# Fitting a nanobody to a surface of mixed charge

A surface that interleaves charged and oily side chains poses an awkward chemical problem. A binder must cover the oily parts without stranding a charge away from water, and each charge it brings needs suitable neighbours. The site studied here, on a carboxypeptidase family protein from Alphaproteobacteria, was such a surface: its strands displayed arginine, glutamate, histidine and isoleucine, beside loops containing proline and tyrosine.

Target sequence: MIRPALVLLLLGLSAGITQAQSPSATISGELSYPSDHIPQDLRICAISLLTREGICTSRKTRRGRVTRYELKVPPGSYHVHATTAEWDGPPAYYSEFVTCGLDIKCPSHKPIAVTVKAGERRDGVHPGDWYAN

Starting nanobody: EVQLVESGGGLVQAGGSLRLSCVASGIGYNLLFMAWYRQPPGNERDWVATIDEDDTRYADSVKGRFTVSRDNAKNTLYLQMNSLEPEDTATYYCWDMVTLIWGQGTLVTVSS

The predicted pose of the binder on its target:
Amino acid sequence: MIRPALVLLLLGLSAGITQAQSPSATISGELSYPSDHIPQDLRICAISLLTREGICTSRKTRRGRVTRYELKVPPGSYHVHATTAEWDGPPAYYSEFVTCGLDIKCPSHKPIAVTVKAGERRDGVHPGDWYAN
Amino acid sequence: EVQLVESGGGLVQAGGSLRLSCVASGIGYNLLFMAWYRQPPGNERDWVATIDEDDTRYADSVKGRFTVSRDNAKNTLYLQMNSLEPEDTATYYCWDMVTLIWGQGTLVTVSS
Repeated sequence: MIRPALVLLLLGLSAGITQAQSPSATISGELSYPSDHIPQDLRICAISLLTREGICTSRKTRRGRVTRYELKVPPGSYHVHATTAEWDGPPAYYSEFVTCGLDIKCPSHKPIAVTVKAGERRDGVHPGDWYAN
Repeated sequence: EVQLVESGGGLVQAGGSLRLSCVASGIGYNLLFMAWYRQPPGNERDWVATIDEDDTRYADSVKGRFTVSRDNAKNTLYLQMNSLEPEDTATYYCWDMVTLIWGQGTLVTVSS
């Protein structure tokens, strides 16, 4: 029995165009942890609000005292969080608590949807809300 | 739209086993980013386990005794609990890390 998907791909790609995928976007930010170190196993995920799939990295770049991450993701809307086996609690999201300044007076720990377009570089996405209970 | 319904709780003797189920209805049939929490009577809700794609993590108090799994065809998340101790007595909740929705909980009572 013939699977028409392969045949359709050939017909749809008669010009040899494999550019059906949109250009990726970049999400980046600084990492933090309520301790004197950043855990080596810290994992940062952008979780698509549409597909429920995640794109994750444990790759970190340190410049002086600042540790950063970068994720290349399809265009879309994401929640971004960090996890580590050293933490006995919920994931740390990029949340309203983070953008408020991690202050005890901040009223909300709601995760912030990060919407990115093709080719966009979105910095300042800090998954640092270790303080949501 | 998304709803989470836990089941499988009950009374069990110490050393026994239970399997909890969390059925998700609504839009999500991939359960790639889910968690289990529990709330002991009169206490705060505690993290139990996370499933993050194929990466599973457990609180130290349950590591080696509890196992998270899922069956995407049934849209169901499972928590297998073995070697139960009285300290495991709690209402157990599943949590959808994508939509941030909680289930209603299922009570587990472990007797001495």

Nothing was tested at the bench; all structures and effects on binding were model predictions. Residues are numbered sequentially along each chain, rather than by an antibody scheme. In each round a script made substitutions in the best design so far, called the reference.

At the start, the nanobody's first binding loop, CDR1, lay against the target's Ile47 and Thr51 to Gly54. CDR2 faced target Arg43, while CDR3 reached Leu49, Arg52, His79 and Tyr93.

## Round 1: Asn30→Asp

Asn30→Asp, in CDR1, came out behind in the prediction. The asparagine had hydrogen-bonded to the backbone of target Thr51, while its own backbone bonded to Arg52. The variant could not be placed reliably. Aspartate has nearly the same shape but cannot donate a side-chain hydrogen bond, and its charge may have been unwelcome near target Glu53.

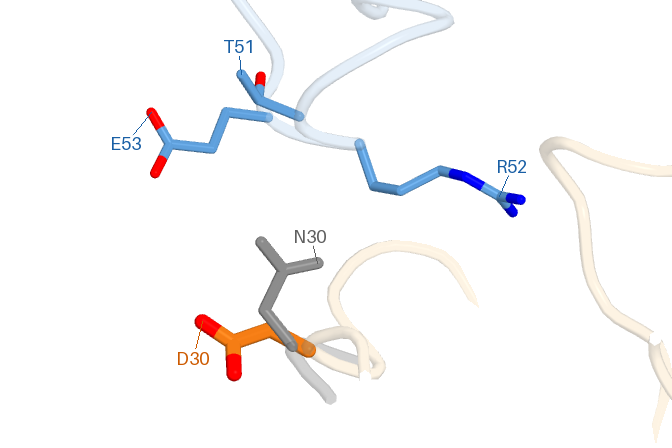
Asn30→Asp beside target Thr51, Arg52 and Glu53, with the old side chain gray, the new one orange and target residues blue. Only one of the repeated predictions is pictured each time, with dashes for its possible hydrogen bonds; the description keeps to bonds found in a majority of the models.

## Round 2: Met34→Tyr and Arg57→Tyr

With Met34→Tyr in CDR1 and Arg57→Tyr in CDR2, the modelled interaction got weaker. Met34 had only grazed target Arg52, whereas Arg57 had rested on Thr84 and hydrogen-bonded to its backbone. No dependable complex emerged. A rigid ring could hardly copy arginine's flexible reach, but either substitution might have been responsible.

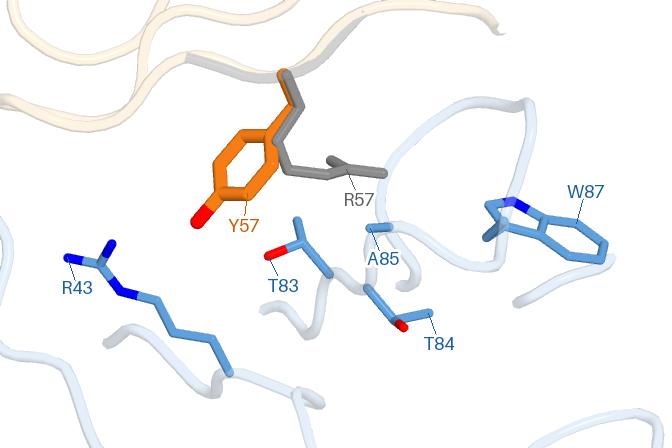
Arg57→Tyr, laid onto the reference pose, near target Arg43, Thr83, Thr84, Ala85 and Trp87.

## Round 3: Gly28→Ala

Gly28→Ala, in CDR1, left predicted binding about level. Both residues made only glancing contact with target Arg52, so the added methyl group apparently found little to do. Binder Asn30 lost its backbone hydrogen bond to Arg52 at no evident cost. The starting design remained the reference.

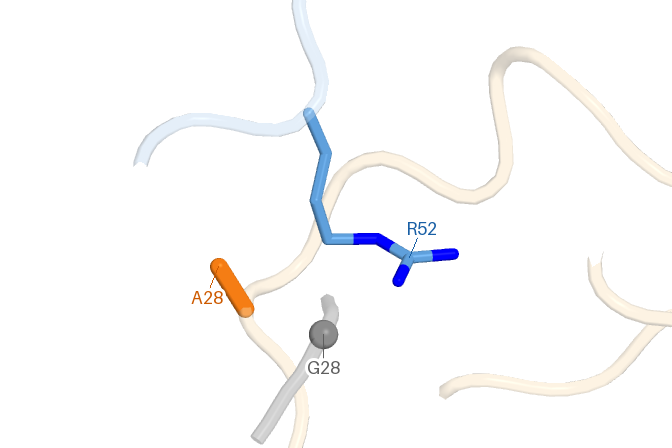
Gly28→Ala next to target Arg52.

## Round 4: Asn30→Gln and Val98→Asp

The variant carrying Asn30→Gln in CDR1 and Val98→Asp in CDR3 was predicted to bind more weakly. Val98 had nestled against target Ile47, Leu49 and Arg52, with a backbone hydrogen bond to His79. The model gave no trustworthy arrangement afterwards. Aspartate in that largely oily spot would probably pay to shed its water, and the longer glutamine may also have overshot target Thr51.

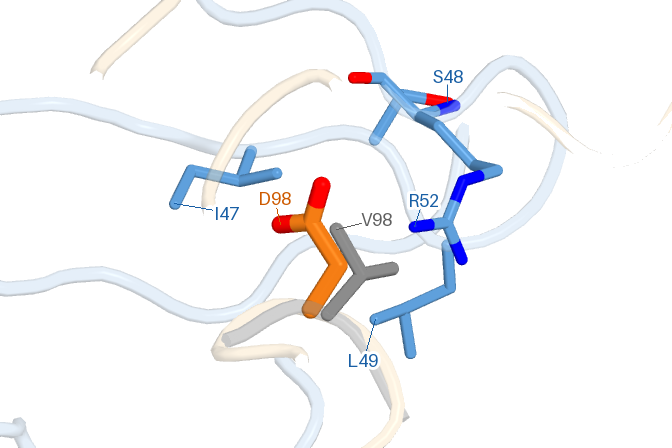
Val98→Asp, superimposed on the reference pose, among target Ile47, Ser48, Leu49 and Arg52.

## Round 5: Phe33→Ala

Phe33→Ala, in CDR1, weakened the modelled interaction. The ring had covered target Ile47, Glu53 and Gly54, and without it the nanobody's position was uncertain. Glycine leaves a strand's backbone open to a flat partner, and a methyl group presumably covered too little of this patch.

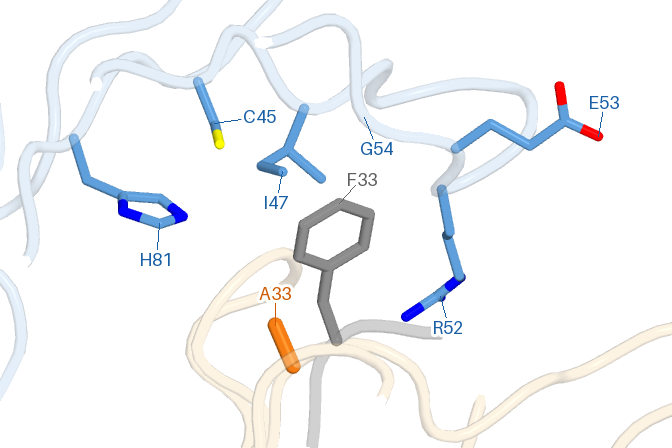
Phe33→Ala facing target Cys45, Ile47, Arg52, Glu53, Gly54 and His81.

## Round 6: Val98→Ile and Leu100→Ile

Together, the CDR3 substitutions Val98→Ile and Leu100→Ile fell behind in the prediction. Val98 had fitted beside target Ile47 and Leu49, and Leu100 had leaned on His79 and Pro111. The variant's placement was unreliable. Both substitutions preserved hydrophobicity, which suggested a problem of shape: extra bulk at 98, shifted branching at 100, or both.

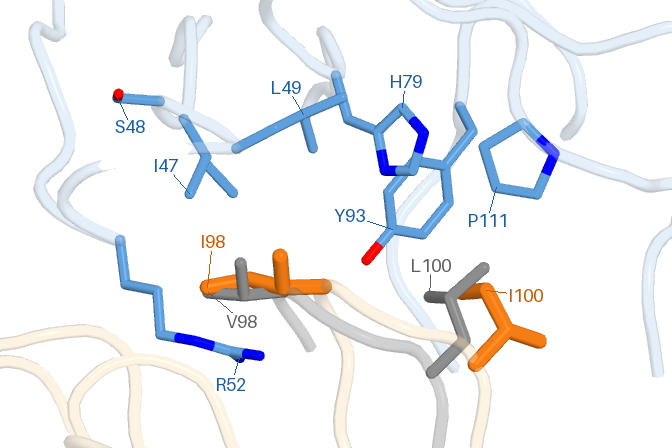
Val98→Ile and Leu100→Ile with target Ile47, Ser48, Leu49, Arg52, His79, Tyr93 and Pro111.

## Round 7: Gly28→Leu and Glu53→Arg

Weaker binding was predicted for Gly28→Leu in CDR1 combined with Glu53→Arg in CDR2. Gly28 had sat at the fringe, but the binder's Glu53 had formed a salt bridge with target Arg43. No convincing complex was found. Turning that attraction into repulsion was a plausible cause, although the leucine's share could not be separated.

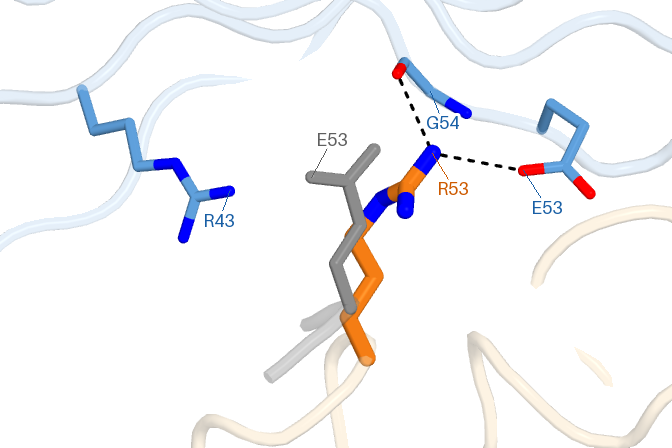
Binder Glu53→Arg near target Arg43, Glu53 and Gly54.

## Round 8: Val98→Leu

Val98→Leu, alone in CDR3, came out behind the reference in the prediction. Valine's contacts with target Ile47, Leu49 and Arg52 gave way to an uncertain pose. Leucine is also oily but reaches farther, so the space probably suited a compact side chain. That reading fitted the earlier isoleucine variant too.

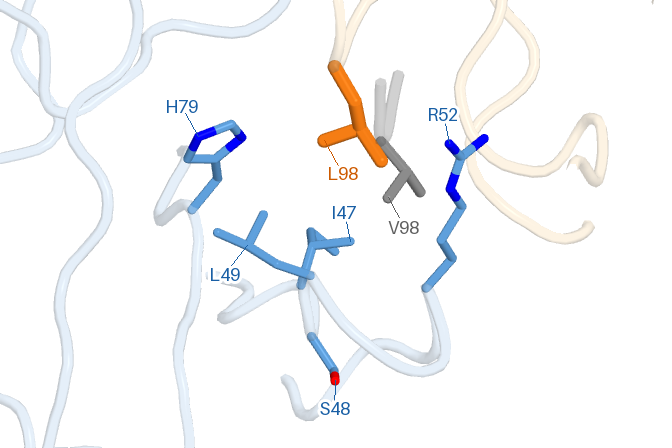
Val98→Leu beside target Ile47, Ser48, Leu49, Arg52 and His79.

## Round 9: Met34→Tyr

Tried by itself, Met34→Tyr in CDR1 made the modelled interaction weaker. The methionine had scarcely reached target Arg52, yet the variant could not be docked with confidence. The contacts did not explain this; tyrosine may have disturbed the nanobody's own packing. This substitution could therefore have sufficed for the loss in round 2.

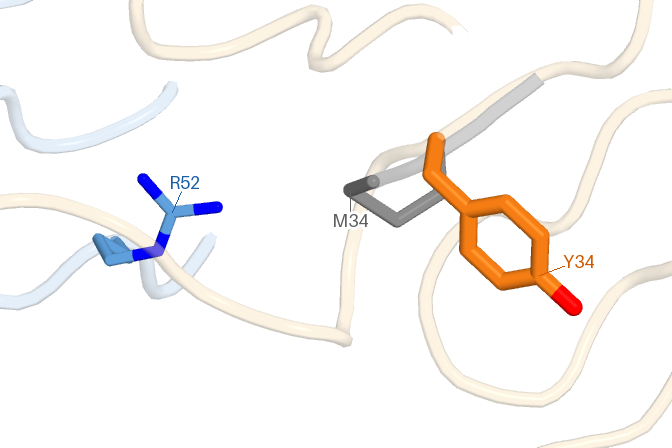
Met34→Tyr, overlaid on the reference pose, near target Arg52.

## Round 10: Leu32→Lys

With Leu32→Lys in CDR1, the nanobody was predicted to bind far more tightly. Leucine had rested against target Glu53 without answering its charge. Lysine kept that contact and added a salt bridge, probably suiting the site because it offers both a hydrocarbon stem and a positive tip.

Elsewhere, binder Trp47 gained contact with target Pro90, and binder Asp52 a hydrogen bond to His81. The gain came despite the two chains' Glu53 residues drawing close, and despite lost hydrogen bonds from binder Asn30, Met97 and Val98 to target Thr51, Tyr93 and His79, respectively. This variant became the reference.

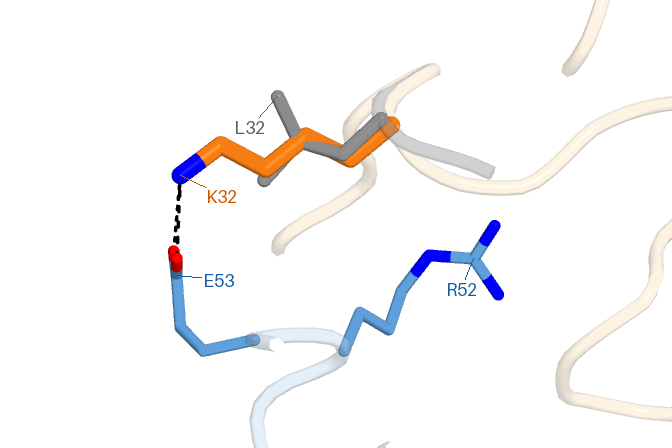
Leu32→Lys beside target Arg52 and Glu53.

## Round 11: Asp52→Glu and Met97→Phe

Asp52→Glu in CDR2 and Met97→Phe in CDR3 jointly came out ahead in the prediction. Glutamate retained aspartate's salt bridge to target Arg43 and hydrogen bond to His81, though not its backbone bond to Arg43. Where methionine had made only faint contacts, phenylalanine settled against target Ile47, His81, Thr83 and Pro91, and its backbone bonded to Tyr93.

Binder Phe33 also reached target Cys56, framework Trp47 shifted from Gly89 and Pro90 towards Ala85 and Asp88, and Arg57 lost its bond to Thr84. Fuller packing may have helped, but neither substitution was tested alone. Both entered the reference.

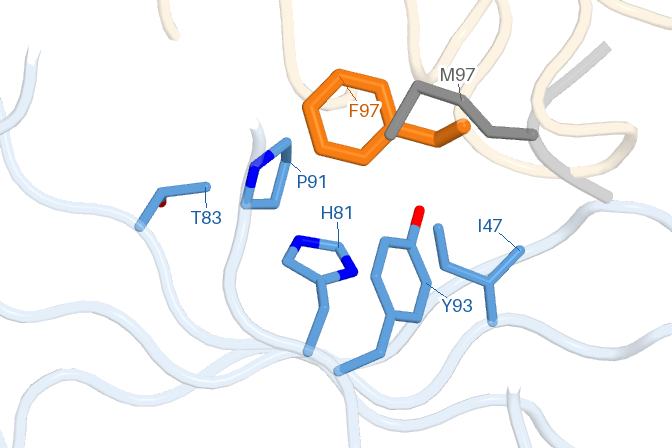
Met97→Phe among target Ile47, His81, Thr83, Pro91 and Tyr93.

## Round 12: Phe33→Tyr and Arg57→Leu

The modelled interaction became much weaker with Phe33→Tyr in CDR1 and Arg57→Leu in CDR2. In the reference, Phe33 covered target Cys45, Ile47, Gly54 and Cys56, while Arg57 lay along Arg43 and hydrogen-bonded to Asp41 and Thr83. The variant adopted a different pose, with tyrosine on target Ile55 and Cys56 and leucine just brushing Ser58. Either substitution could have prompted the move.

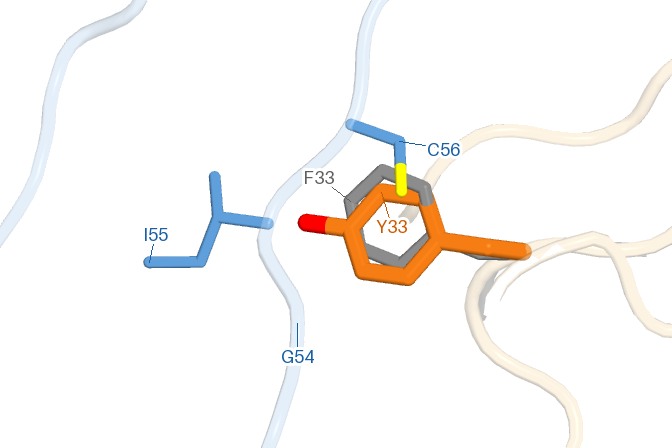
Phe33→Tyr near target Gly54, Ile55 and Cys56, with the old binder laid onto the new pose.

## Round 13: Phe33→Gly

Phe33→Gly, in CDR1, finished far behind in the prediction. Removing the side chain took away the cover over target Cys45, Ile47, Gly54 and Cys56, and no reliable pose remained. As with alanine, lost packing was the likely cause, perhaps compounded by a floppier loop.

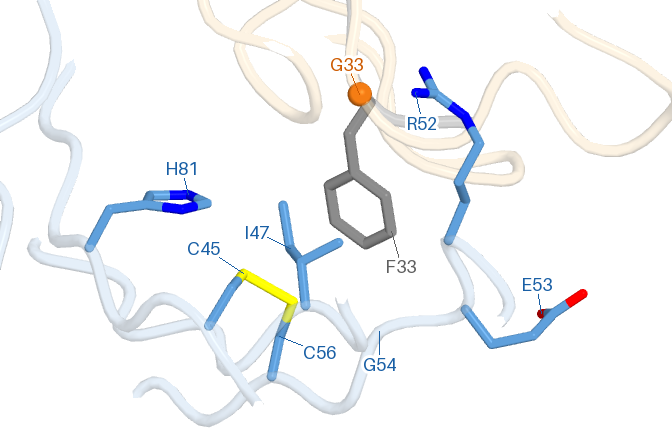
Phe33→Gly, placed on the reference pose, opposite target Cys45, Ile47, Arg52, Glu53, Gly54, Cys56 and His81.

## Round 14: Arg57→Leu

On its own, Arg57→Leu in CDR2 was predicted to bind much more weakly. Leucine could not replace arginine's hydrogen bonds to the backbone of target Asp41 and to Thr83. The nanobody again moved, leaving leucine in marginal contact with Ser58. Arginine's long reach and hydrogen-bond donors therefore seemed to help fix the orientation.

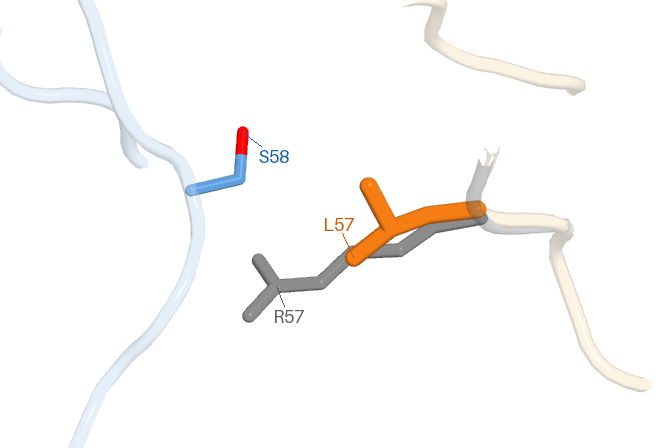
Arg57→Leu near target Ser58, with the old binder superimposed on the new pose.

## Round 15: Phe33→Tyr

Phe33→Tyr alone, in CDR1, greatly weakened the modelled interaction. The only addition was a hydroxyl group, yet the ring's fit over target Ile47 and Gly54 gave way to an unresolved placement. The hydroxyl may have lacked room or a polar partner. Taken with alanine and glycine, this suggested a close fit for an unsubstituted ring.

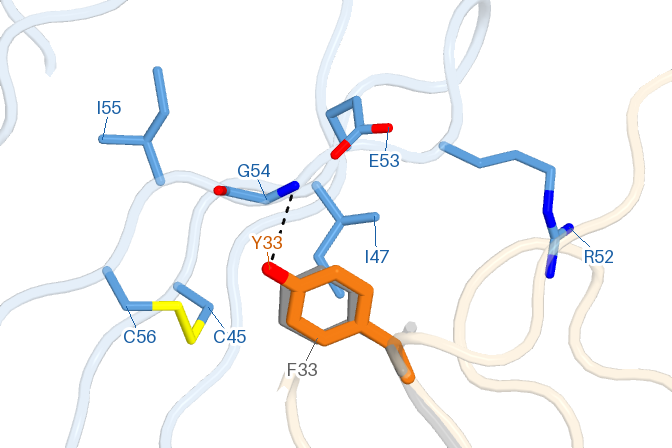
Phe33→Tyr with target Cys45, Ile47, Arg52, Glu53, Gly54, Ile55 and Cys56.

## Round 16: Phe97→Ala and Leu100→Glu

Tighter binding was predicted for the CDR3 pair Phe97→Ala and Leu100→Glu. Alanine gave up the ring's packing, and its backbone bonded to target His79 instead of Tyr93. Leu100 had touched target Tyr93 and Pro111; glutamate kept Pro111, lay against His79 and hydrogen-bonded to it, and formed a salt bridge with Lys110.

In the framework, Glu44 gained a hydrogen bond to target Asn133, and Trp47 returned to Gly89 and Pro90. Binder Phe33 lost contact with Cys56. The new polar pairings may have outweighed the lost packing, or the smaller alanine may have let the loop settle. Both substitutions were carried forward, and a ring at 97 was evidently dispensable in this combination.

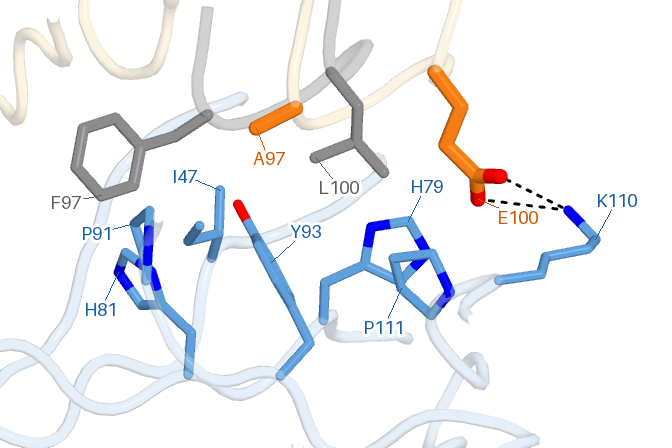
Phe97→Ala and Leu100→Glu near target Ile47, His79, His81, Pro91, Tyr93, Lys110 and Pro111.

## Round 17: Asn30→Phe and Glu52→Trp

Asn30→Phe in CDR1 with Glu52→Trp in CDR2 fell far behind in the prediction. Asn30 had rested on target Arg52 and bonded to it through its backbone. Glu52 had paired with target Arg43, touched His81 and hydrogen-bonded to Thr83. The model could not position the variant dependably. Tryptophan removed the charge and probably crowded this polar spot, though phenylalanine may have contributed.

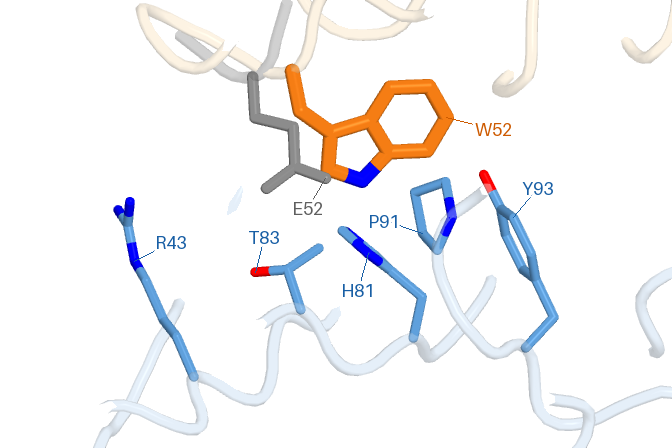
Glu52→Trp among target Arg43, His81, Thr83, Pro91 and Tyr93.

## The final design

The best design was that of round 16, which differed from the start by Leu32→Lys, Asp52→Glu, Met97→Ala and Leu100→Glu. It came out far ahead of the starting nanobody in the prediction, with a confidently modelled interface.

Final sequence: EVQLVESGGGLVQAGGSLRLSCVASGIGYNLKFMAWYRQPPGNERDWVATIEEDDTRYADSVKGRFTVSRDNAKNTLYLQMNSLEPEDTATYYCWDAVTEIWGQGTLVTVSS

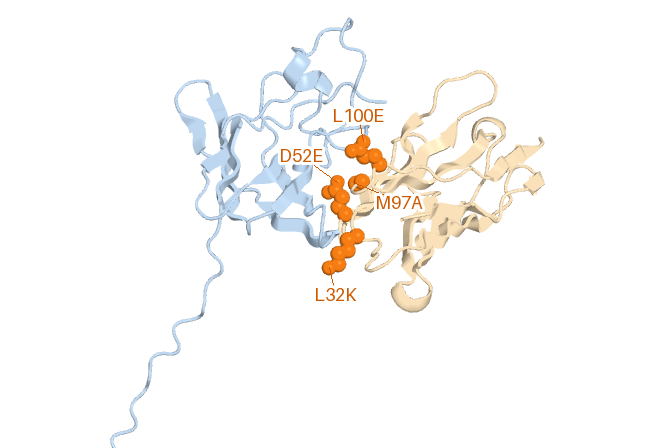
The final complex, with the target pale blue, the binder pale orange and side chains that differ from the start as orange spheres.

## What this target wants from a binder

The predictions favored matching charges around closely fitted nonpolar contacts. The clearest gain came from lysine at binder position 32, opposite target Glu53. In the final model, binder Glu52 and Asp55 paired with target Arg43, Asp96 with Arg52, and Glu100 with Lys110, although the separate worth of these acids was not established. Position 57 favored a long hydrogen-bond donor, and arginine there ended up bonding to the backbone of target Trp87 and Gly89.

For packing, the predictions favored phenylalanine at binder position 33, over target Ile47 and Gly54, and compact valine at 98, against Leu49 and Arg52. Binder Trp47 and Trp95 covered the target's loop around Pro90 and Tyr93 but were never varied. Position 97 accepted quite different sizes, depending on the accompanying substitutions.

The predictions argued against shrinking Phe33 or adding a hydroxyl to it, lengthening Val98, and placing aspartate at 30, tyrosine at 34 or leucine at 57. With less certainty, because the evidence came from paired substitutions, they also disfavored a charge at 98 and a positive or bulky aromatic side chain in place of the acids near target Arg43.